# Tuning a minibinder against a carboxymuconolactone decarboxylase-like protein

The target is a carboxymuconolactone decarboxylase-like domain-containing protein from a bony vertebrate; the sequence used here may cover only one domain. Its binding site combines helices and loops, with hydrophobic side chains bordered by charged ones.

Target sequence: MKELVMSHLHLDPETRSMETHTDLRFCATRMPLKEESDVEKRNGEGERSTVLTCPSKQSLSENSNYSHKAQQQQFRDHQQGGFLPNVFKVLAHRPAEFRAFFSYYNALMNKESGGLSKADRELIVVATSAHNHCLYCVVSHSALHRIYSKKTMLADQVAVNYKVAELSAREKAMLDFALTVCRSETVTEEHFSTLEAHGFDREDIWDIAAIAAFFALSNRMAHLTDMRPNAEFYNMGRVPRDKAKASDGQVKYE

The binder has 64 residues and three helices, and meets the target mainly through the first two.

Starting binder sequence: VDFSGYTEEQKDVMIDAMALFLDTLAEFPDDEEAEETYNNVLDIVREMAKDSPALQEKLKRHGL

Computed backbone of the complex, before any changes:
Amino acid sequence: MKELVMSHLHLDPETRSMETHTDLRFCATRMPLKEESDVEKRNGEGERSTVLTCPSKQSLSENSNYSHKAQQQQFRDHQQGGFLPNVFKVLAHRPAEFRAFFSYYNALMNKESGGLSKADRELIVVATSAHNHCLYCVVSHSALHRIYSKKTMLADQVAVNYKVAELSAREKAMLDFALTVCRSETVTEEHFSTLEAHGFDREDIWDIAAIAAFFALSNRMAHLTDMRPNAEFYNMGRVPRDKAKASDGQVKYE
Amino acid sequence: VDFSGYTEEQKDVMIDAMALFLDTLAEFPDDEEAEETYNNVLDIVREMAKDSPALQEKLKRHGL
Repeated sequence: MKELVMSHLHLDPETRSMETHTDLRFCATRMPLKEESDVEKRNGEGERSTVLTCPSKQSLSENSNYSHKAQQQQFRDHQQGGFLPNVFKVLAHRPAEFRAFFSYYNALMNKESGGLSKADRELIVVATSAHNHCLYCVVSHSALHRIYSKKTMLADQVAVNYKVAELSAREKAMLDFALTVCRSETVTEEHFSTLEAHGFDREDIWDIAAIAAFFALSNRMAHLTDMRPNAEFYNMGRVPRDKAKASDGQVKYE
Repeated sequence: VDFSGYTEEQKDVMIDAMALFLDTLAEFPDDEEAEETYNNVLDIVREMAKDSPALQEKLKRHGL
């Protein structure tokens, strides 16, 4: 489980509901400001070690029950197995909205037809989410792009500056248009003609625009909730397992 | 993880989203982190459904 996206830790020492309410901490930190925790406090050594910043307590005004037991419980929860993407924990507070979000997400991102691959769709998300400064969406969808494309570095390049990334002419035209939509700029017939010259049909052009528009919603909700990427996303798809194991005995720098 | 604070409806929608995520992870079998993540997500989904016959049936429909 990712550490607190809402940047505050405040645990009840006694109950399992403490761990269950991690998502409420994300919301509580942004919507009603809780007393903050000290992210830098670790233990008795210093103030900087264990500053946790998101109280999950709905009773924001008086939670303060810091104890060894509560800290040990949170530590155990973070060390337990299981991985739950933080976006799902946040959206679960609004099940009807979660269903609508998930249904539209699925229609756009898991579409099996048309001229856009799943890697293409994820790359649109990376480029537009980077433009909108969404850390969660950049990190999580970079991971998915690495998985689908088997390209370990392209998403990193695109997140910084897609204009210098190692893109085909087709991919560049796709992202140029995705960013036009992302910026809410006027769409012209020249945009369509340019994309059609790269082999996109009008249904593909719809998909590019719809993905850019949908993730503007996702980006803004991630900002509202201070959604932090799960640590697992940073490493997914970076090193093929077979290649990494094959090089164990012969690793050399350069 | 303790799921007692989630309603049946919350668990229901989370399982659908997590099943889709599992399908994505299964498409990359040569990445060790993706495989470990798959198993971790699957553990969560099974734990979430353990006391609900309706959610267990939903898992079966997803092949989980």

Every structure and every change in binding described here is a computed prediction, not a measurement. Each design is made from, and compared with, the best one so far, called the baseline. Mutations always refer to the binder.

## Helix 1 and the aromatic surface

The first design is F21I+E27V. Binder F21 sits against target F83, P85, F88 and F233, while E27, further along helix 1, forms a salt bridge with target K118. The pair is predicted to be deleterious, so the starting sequence remains the baseline.

The variant cannot be placed reliably on the target, leaving its contacts unknown. Isoleucine may fill the aromatic cluster poorly, and valine cannot form a salt bridge, but the two effects are not separated.

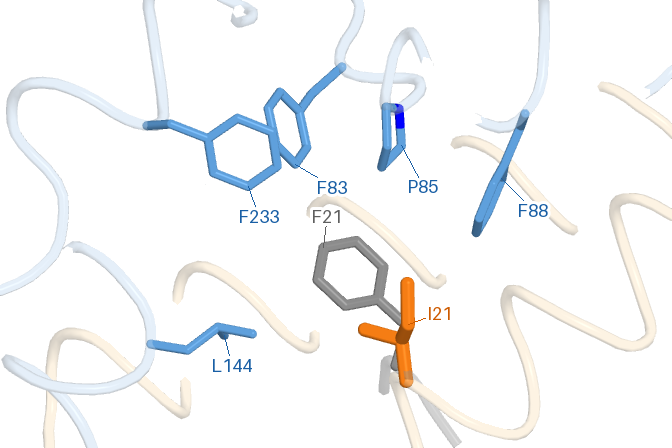
F21I beside target F83, P85, F88 and F233, with the old side chain gray, the new one orange and target residues blue. Here and below, any dashes link polar atoms that lie close in one sampled model; the discussion ignores those that don't recur across predictions.

In V13F+E33D, the original valine of helix 1 touches target P95, F98 and R99, and the glutamate of helix 2 touches target M236. Predicted affinity is lower, and neither mutation is kept. Again, no dependable bound structure emerges. A phenyl ring may be too bulky for the valine's place, although the shortened acid could also contribute.

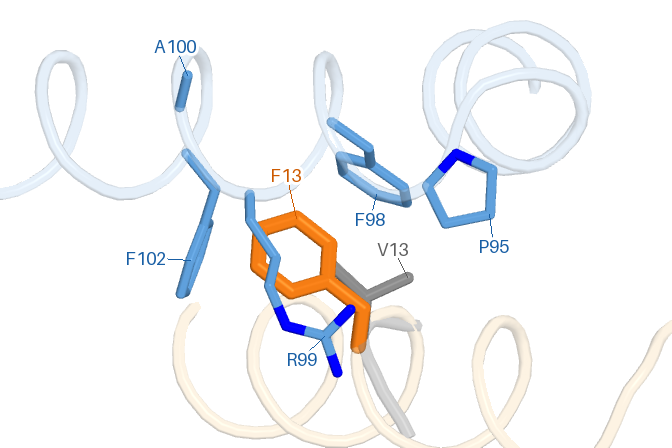
V13F laid onto the baseline's pose, near target P95, F98, R99 and F102.

## The binder's loops and neighboring helices

F3L changes a residue in the N-terminal loop that has no stable contact with the target. This design is predicted to bind better and becomes the baseline.

L3 only grazes target L84, but the binder shifts, bringing its V1 and M48 against that same leucine. The benefit is probably indirect: a smaller side chain may let nearby hydrophobic groups settle onto the target loop.

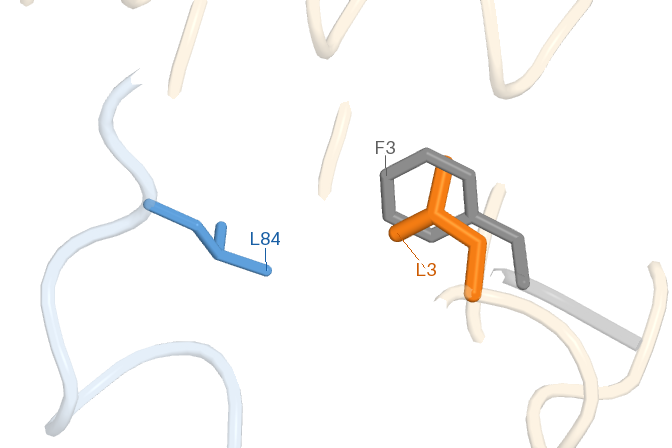
F3L near target L84, with the old binder laid onto the new pose.

Binder F28, in the loop between helices 1 and 2, rests against target I147 and Y148. F28Y adds a hydroxyl to its ring. The mutation is predicted to be beneficial and is carried forward.

Y28 keeps target I147, trades Y148 for G237, and hydrogen-bonds to the G237 backbone. As the pose adjusts, binder M18 reaches target P85, while binder E33 loses its own hydrogen bond to G237. The new bond, the altered packing or both may account for the gain.

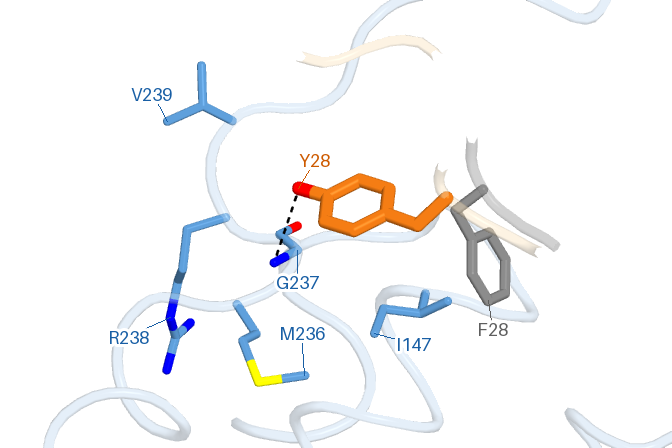
F28Y with target I147 and the stretch from M236 to V239.

L20T+Y28A+E33S+V41S shrinks four side chains. In the baseline, L20 contacts target F102, Y105, N106 and N110, and Y28 holds the contacts just described. On helix 2, E33 brushes target N235 and V41 lies against target F83. By the model, the combination is more likely to bind, and all four mutations enter the baseline.

T20 retains only target F102, and A28 only I147. S33 sits more closely against target N235, while S41 scarcely reaches F83. In the shifted pose, binder D31 gains a hydrogen bond to the target G237 backbone and binder N40 packs against F83, though binder I44 leaves L84. Smaller residues may allow a better overall fit, but no single mutation can take the credit. The tyrosine's hydrogen bond is evidently dispensable in this setting.

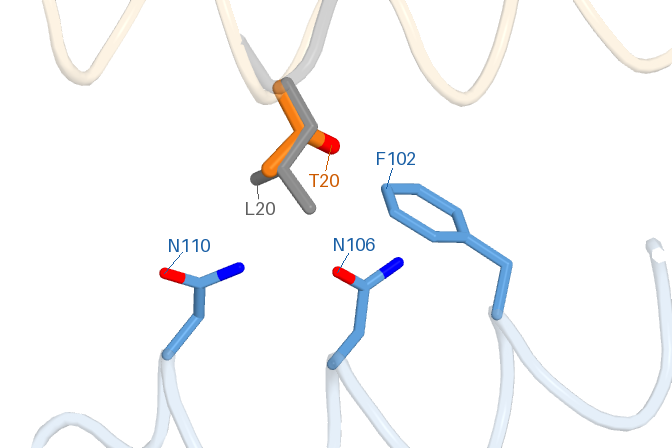
L20T beside target F102, N106 and N110.

## Helix 2 and the target's R241 region

A34G removes a methyl group from helix 2 that only lightly touches target M236. The design is predicted to bind worse, so alanine stays. G34 makes no lasting contact, and the backbone of binder P29 gains a hydrogen bond to target R241. These contacts hardly explain the result; glycine's tendency to destabilize helices is a plausible cause.

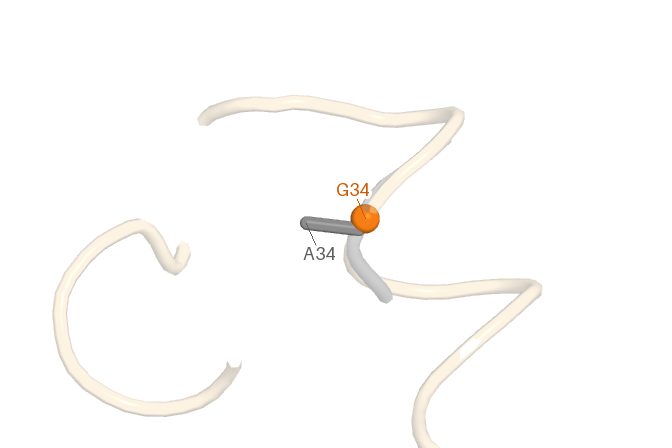
A34G, with no target residue close enough to be drawn.

T7S+E35V pairs a loop position lacking steady target contact with a helix 2 glutamate that forms a salt bridge to target R241. Predicted affinity is higher, and both mutations are adopted.

S7 remains out of contact, while V35 packs against target R241. The binder repositions so that its F21 reaches target M236, and its D31 touches target V239 and hydrogen-bonds to the R238 backbone. A closer fit along this loop may outweigh the lost salt bridge, though a contribution from T7S cannot be excluded.

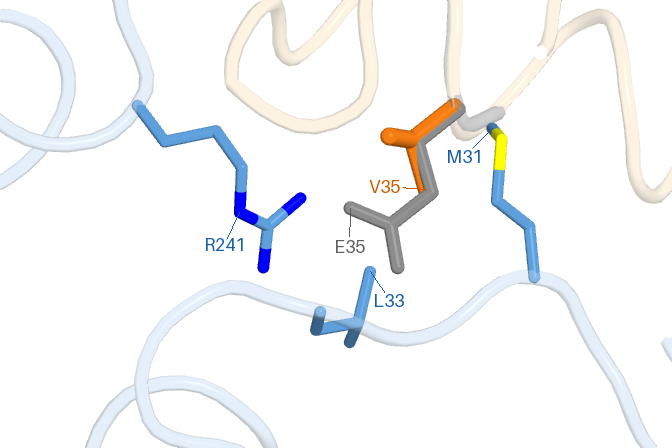
E35V with target M31, L33 and R241.

## The chain ends and the F83 loop

L64V alters the binder's C-terminal residue, which has no regular partner on the target. It is predicted to be neutral and is not retained. Although the pose moves, valine finds no partner either, consistent with a position outside the interface.

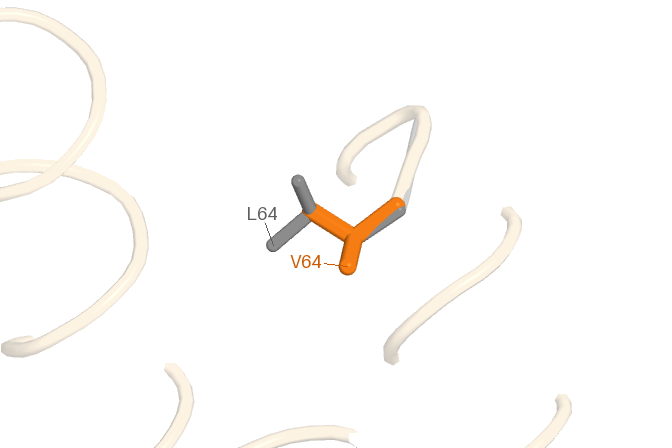
L64V, with no target residue near enough to show.

Next comes S33D+T37V+I44V+H62Y. Along helix 2, S33 touches target N235 and V239, T37 touches F83 and M236, and I44 touches G82 and F83. Binder H62, on helix 3, has no stable contact. Predicted affinity is about the same, and the baseline stands.

D33 exchanges target V239 for M236, V37 adds target E232, V44 keeps the same partners and Y62 has none. With the pose shifted, binder F21 loses target M236, binder D30 loses its backbone hydrogen bond with R241, and binder D31 stops packing against G237. Gains and losses may cancel.

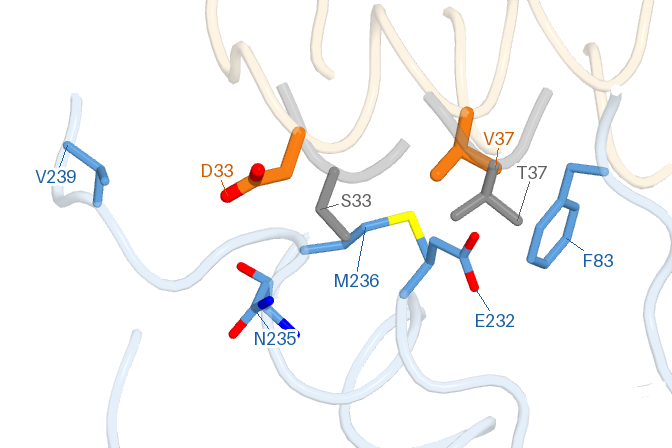
S33D+T37V among target F83, E232, N235, M236 and V239.

V1M+N40E changes two residues facing the same target loop. V1 contacts target G82, F83 and L84 and makes a backbone hydrogen bond with G81. N40, on helix 2, contacts target G82 and F83, bonding backbone to backbone with the latter. The design is predicted to bind about as well as the baseline, which is kept.

M1 still touches target F83 and L84 but loses G81 and G82. E40 preserves the asparagine's contacts while bringing a negative charge near target E232. Its hydrogen bond uses only main-chain atoms, which may explain some of the tolerance.

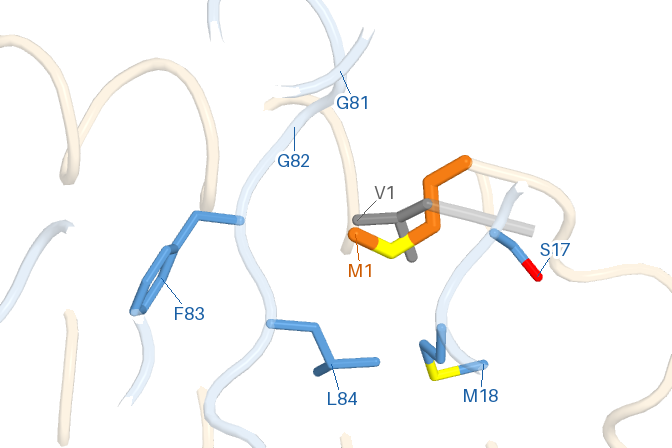
V1M beside target G81, G82, F83 and L84.

R61E reverses a charge on helix 3, where the arginine makes no steady target contact. The predicted effect is neutral, and R61 stays. The pose shifts, but glutamate does not engage the target either, suggesting that this charge matters little.

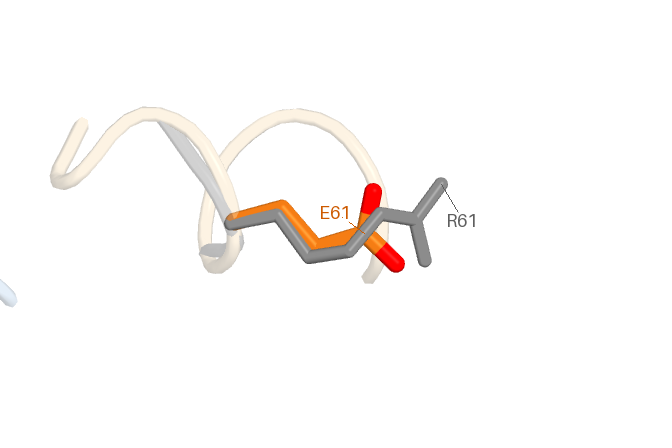
R61E, with no target residue within drawing range.

## Contacts around R99, I147 and G237

In V13Y+D31W+N39W+R61K, two mutated positions contact the target. V13 lies against target F98 and R99. The loop residue D31 hydrogen-bonds to the backbone of target G237, R238 and V239, and packs against G237 and V239. Binder N39 and R61 have no stable partners. The model makes this design less likely to bind, and it is set aside.

Y13 adds target A92 and P95, with a hydrogen bond to the A92 backbone. W31 spreads across target I147, K150, T152 and G237 through P240, without the aspartate's hydrogen bonds. W39 and K61 remain unengaged. Binder M14 gains target F98 and binder E27 pairs with K118, but binder E9, D12 and F21 lose P95, R99 and M236, respectively. The large rings may displace well-matched interactions that their extra packing cannot replace.

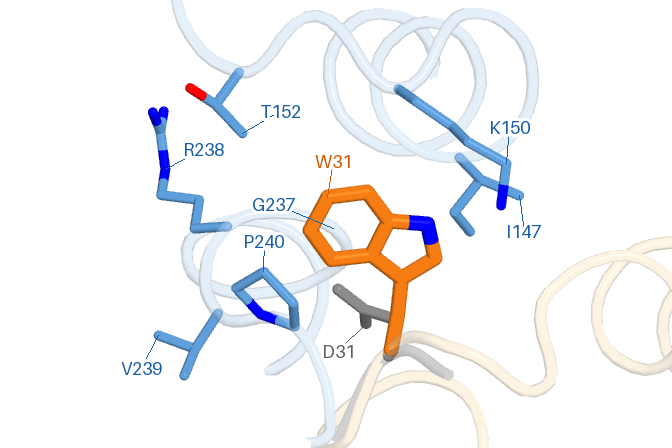
D31W with target I147, K150, T152 and G237 through P240.

A28G+L64A trims the loop alanine resting on target I147 and the terminal leucine, which lacks steady contact. Predicted affinity is far lower, and the baseline is unchanged.

G28 only skims target I147 and R241, and A64 has no partner. Binder S41 gains a hydrogen bond to the target F83 backbone and binder I44 reaches L84, but binder V1, F21 and D30 lose their links to F83, M236 and R241, respectively. Since L64V is predicted to be neutral, suspicion falls on glycine, which may both weaken packing and loosen the loop. This design does not isolate it, however.

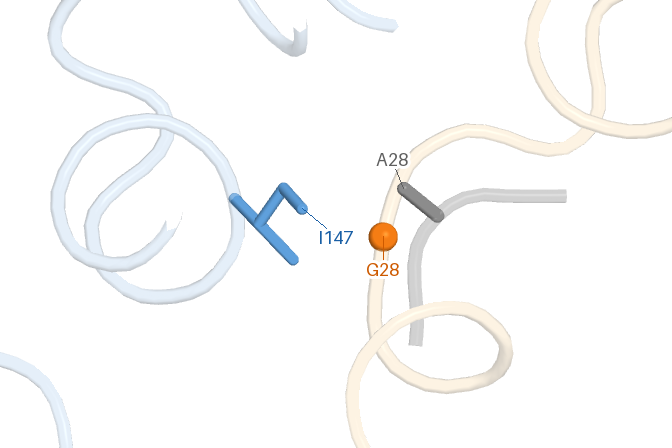
A28G beside target I147.

## The binder's periphery and acidic residues

H62L+G63T changes the end of helix 3 and the following loop residue, neither in steady contact with the target. By the model, binding is about as likely as before, and the pair is not carried forward. Both new residues stay off the interface despite a shift in pose, which probably explains the indifference.

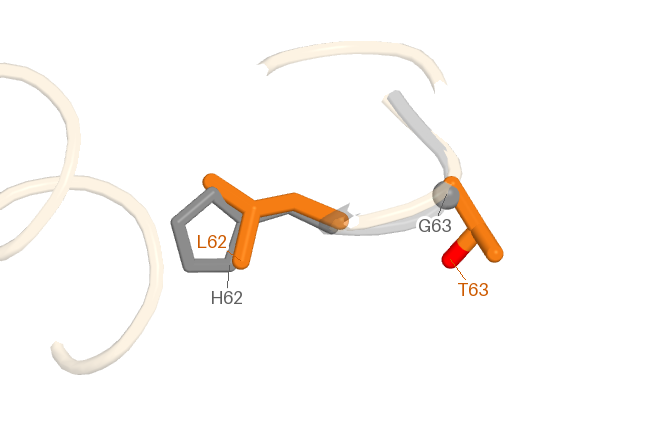
H62L+G63T, with no target residue close enough to appear.

Y6W+D16G+D31H+E32D spans both ends of the site. Binder Y6 touches target A92, D16 on helix 1 forms a salt bridge with target R99, and D31 bonds to the target backbone from G237 to V239. Binder E32 packs against target V239 and R241, with a backbone hydrogen bond to the first and a salt bridge to the second. The combination is predicted to be strongly deleterious and is dropped.

W6 adds target L84, but G16 loses the salt bridge and merely brushes target F102. H31 holds only target G237, and D32 only R241. Binder M14 gains target F98, and binder S33 and S41 gain hydrogen bonds to the target backbone, while binder V1, Q10 and F21 lose packing against F83, A92 and M236, respectively. Lost polar contacts and a glycine within a helix are both plausible causes.

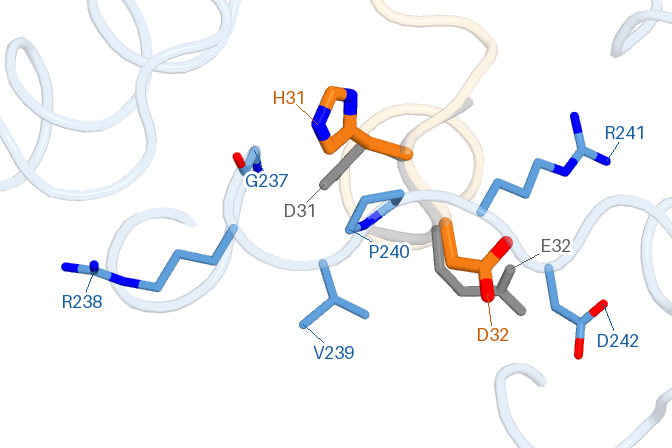
D31H+E32D along target residues G237 through D242.

## The interface as a whole

The best design is the baseline established by T7S+E35V. Relative to the start it carries F3L+T7S+L20T+F28A+E33S+E35V+V41S. It is predicted to bind far better, and its interface is modelled with confidence.

Best binder sequence: VDLSGYSEEQKDVMIDAMATFLDTLAEAPDDESAVETYNNSLDIVREMAKDSPALQEKLKRHGL

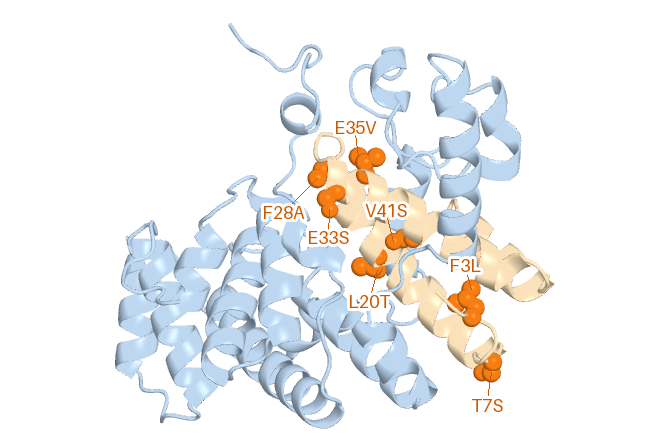
The whole final complex, with the target pale blue, the binder pale orange and side chains that differ from the start as orange spheres.

The predictions favor a hydrophobic center on helix 1, where binder A17, M18 and aromatic F21 together cover target F83, P85, F88, F98, F102 and F233. Binder V1, M14, I44 and M48 surround the target's G82 to L84 loop, with leucine preferred over phenylalanine at binder position 3. Modest side chains suit positions 13 and 20, and smaller residues at 20, 28, 33 and 41 are favored as a group.

Around this center, the favored design places acids: binder D12 and D16 face target R99, while binder D31 and E32 engage the target from G237 to R241. Binder position 35 can be nonpolar, and the mutations tried at 61 to 64 offer no predicted gain.

The predictions argue against glycine at binder position 34, and probably at 28 and 16. With less certainty, because these mutations come in combinations, they also disfavor aromatic rings at 13, removing the ring at 21, and giving up the hydrogen bonds of D31 for bulk.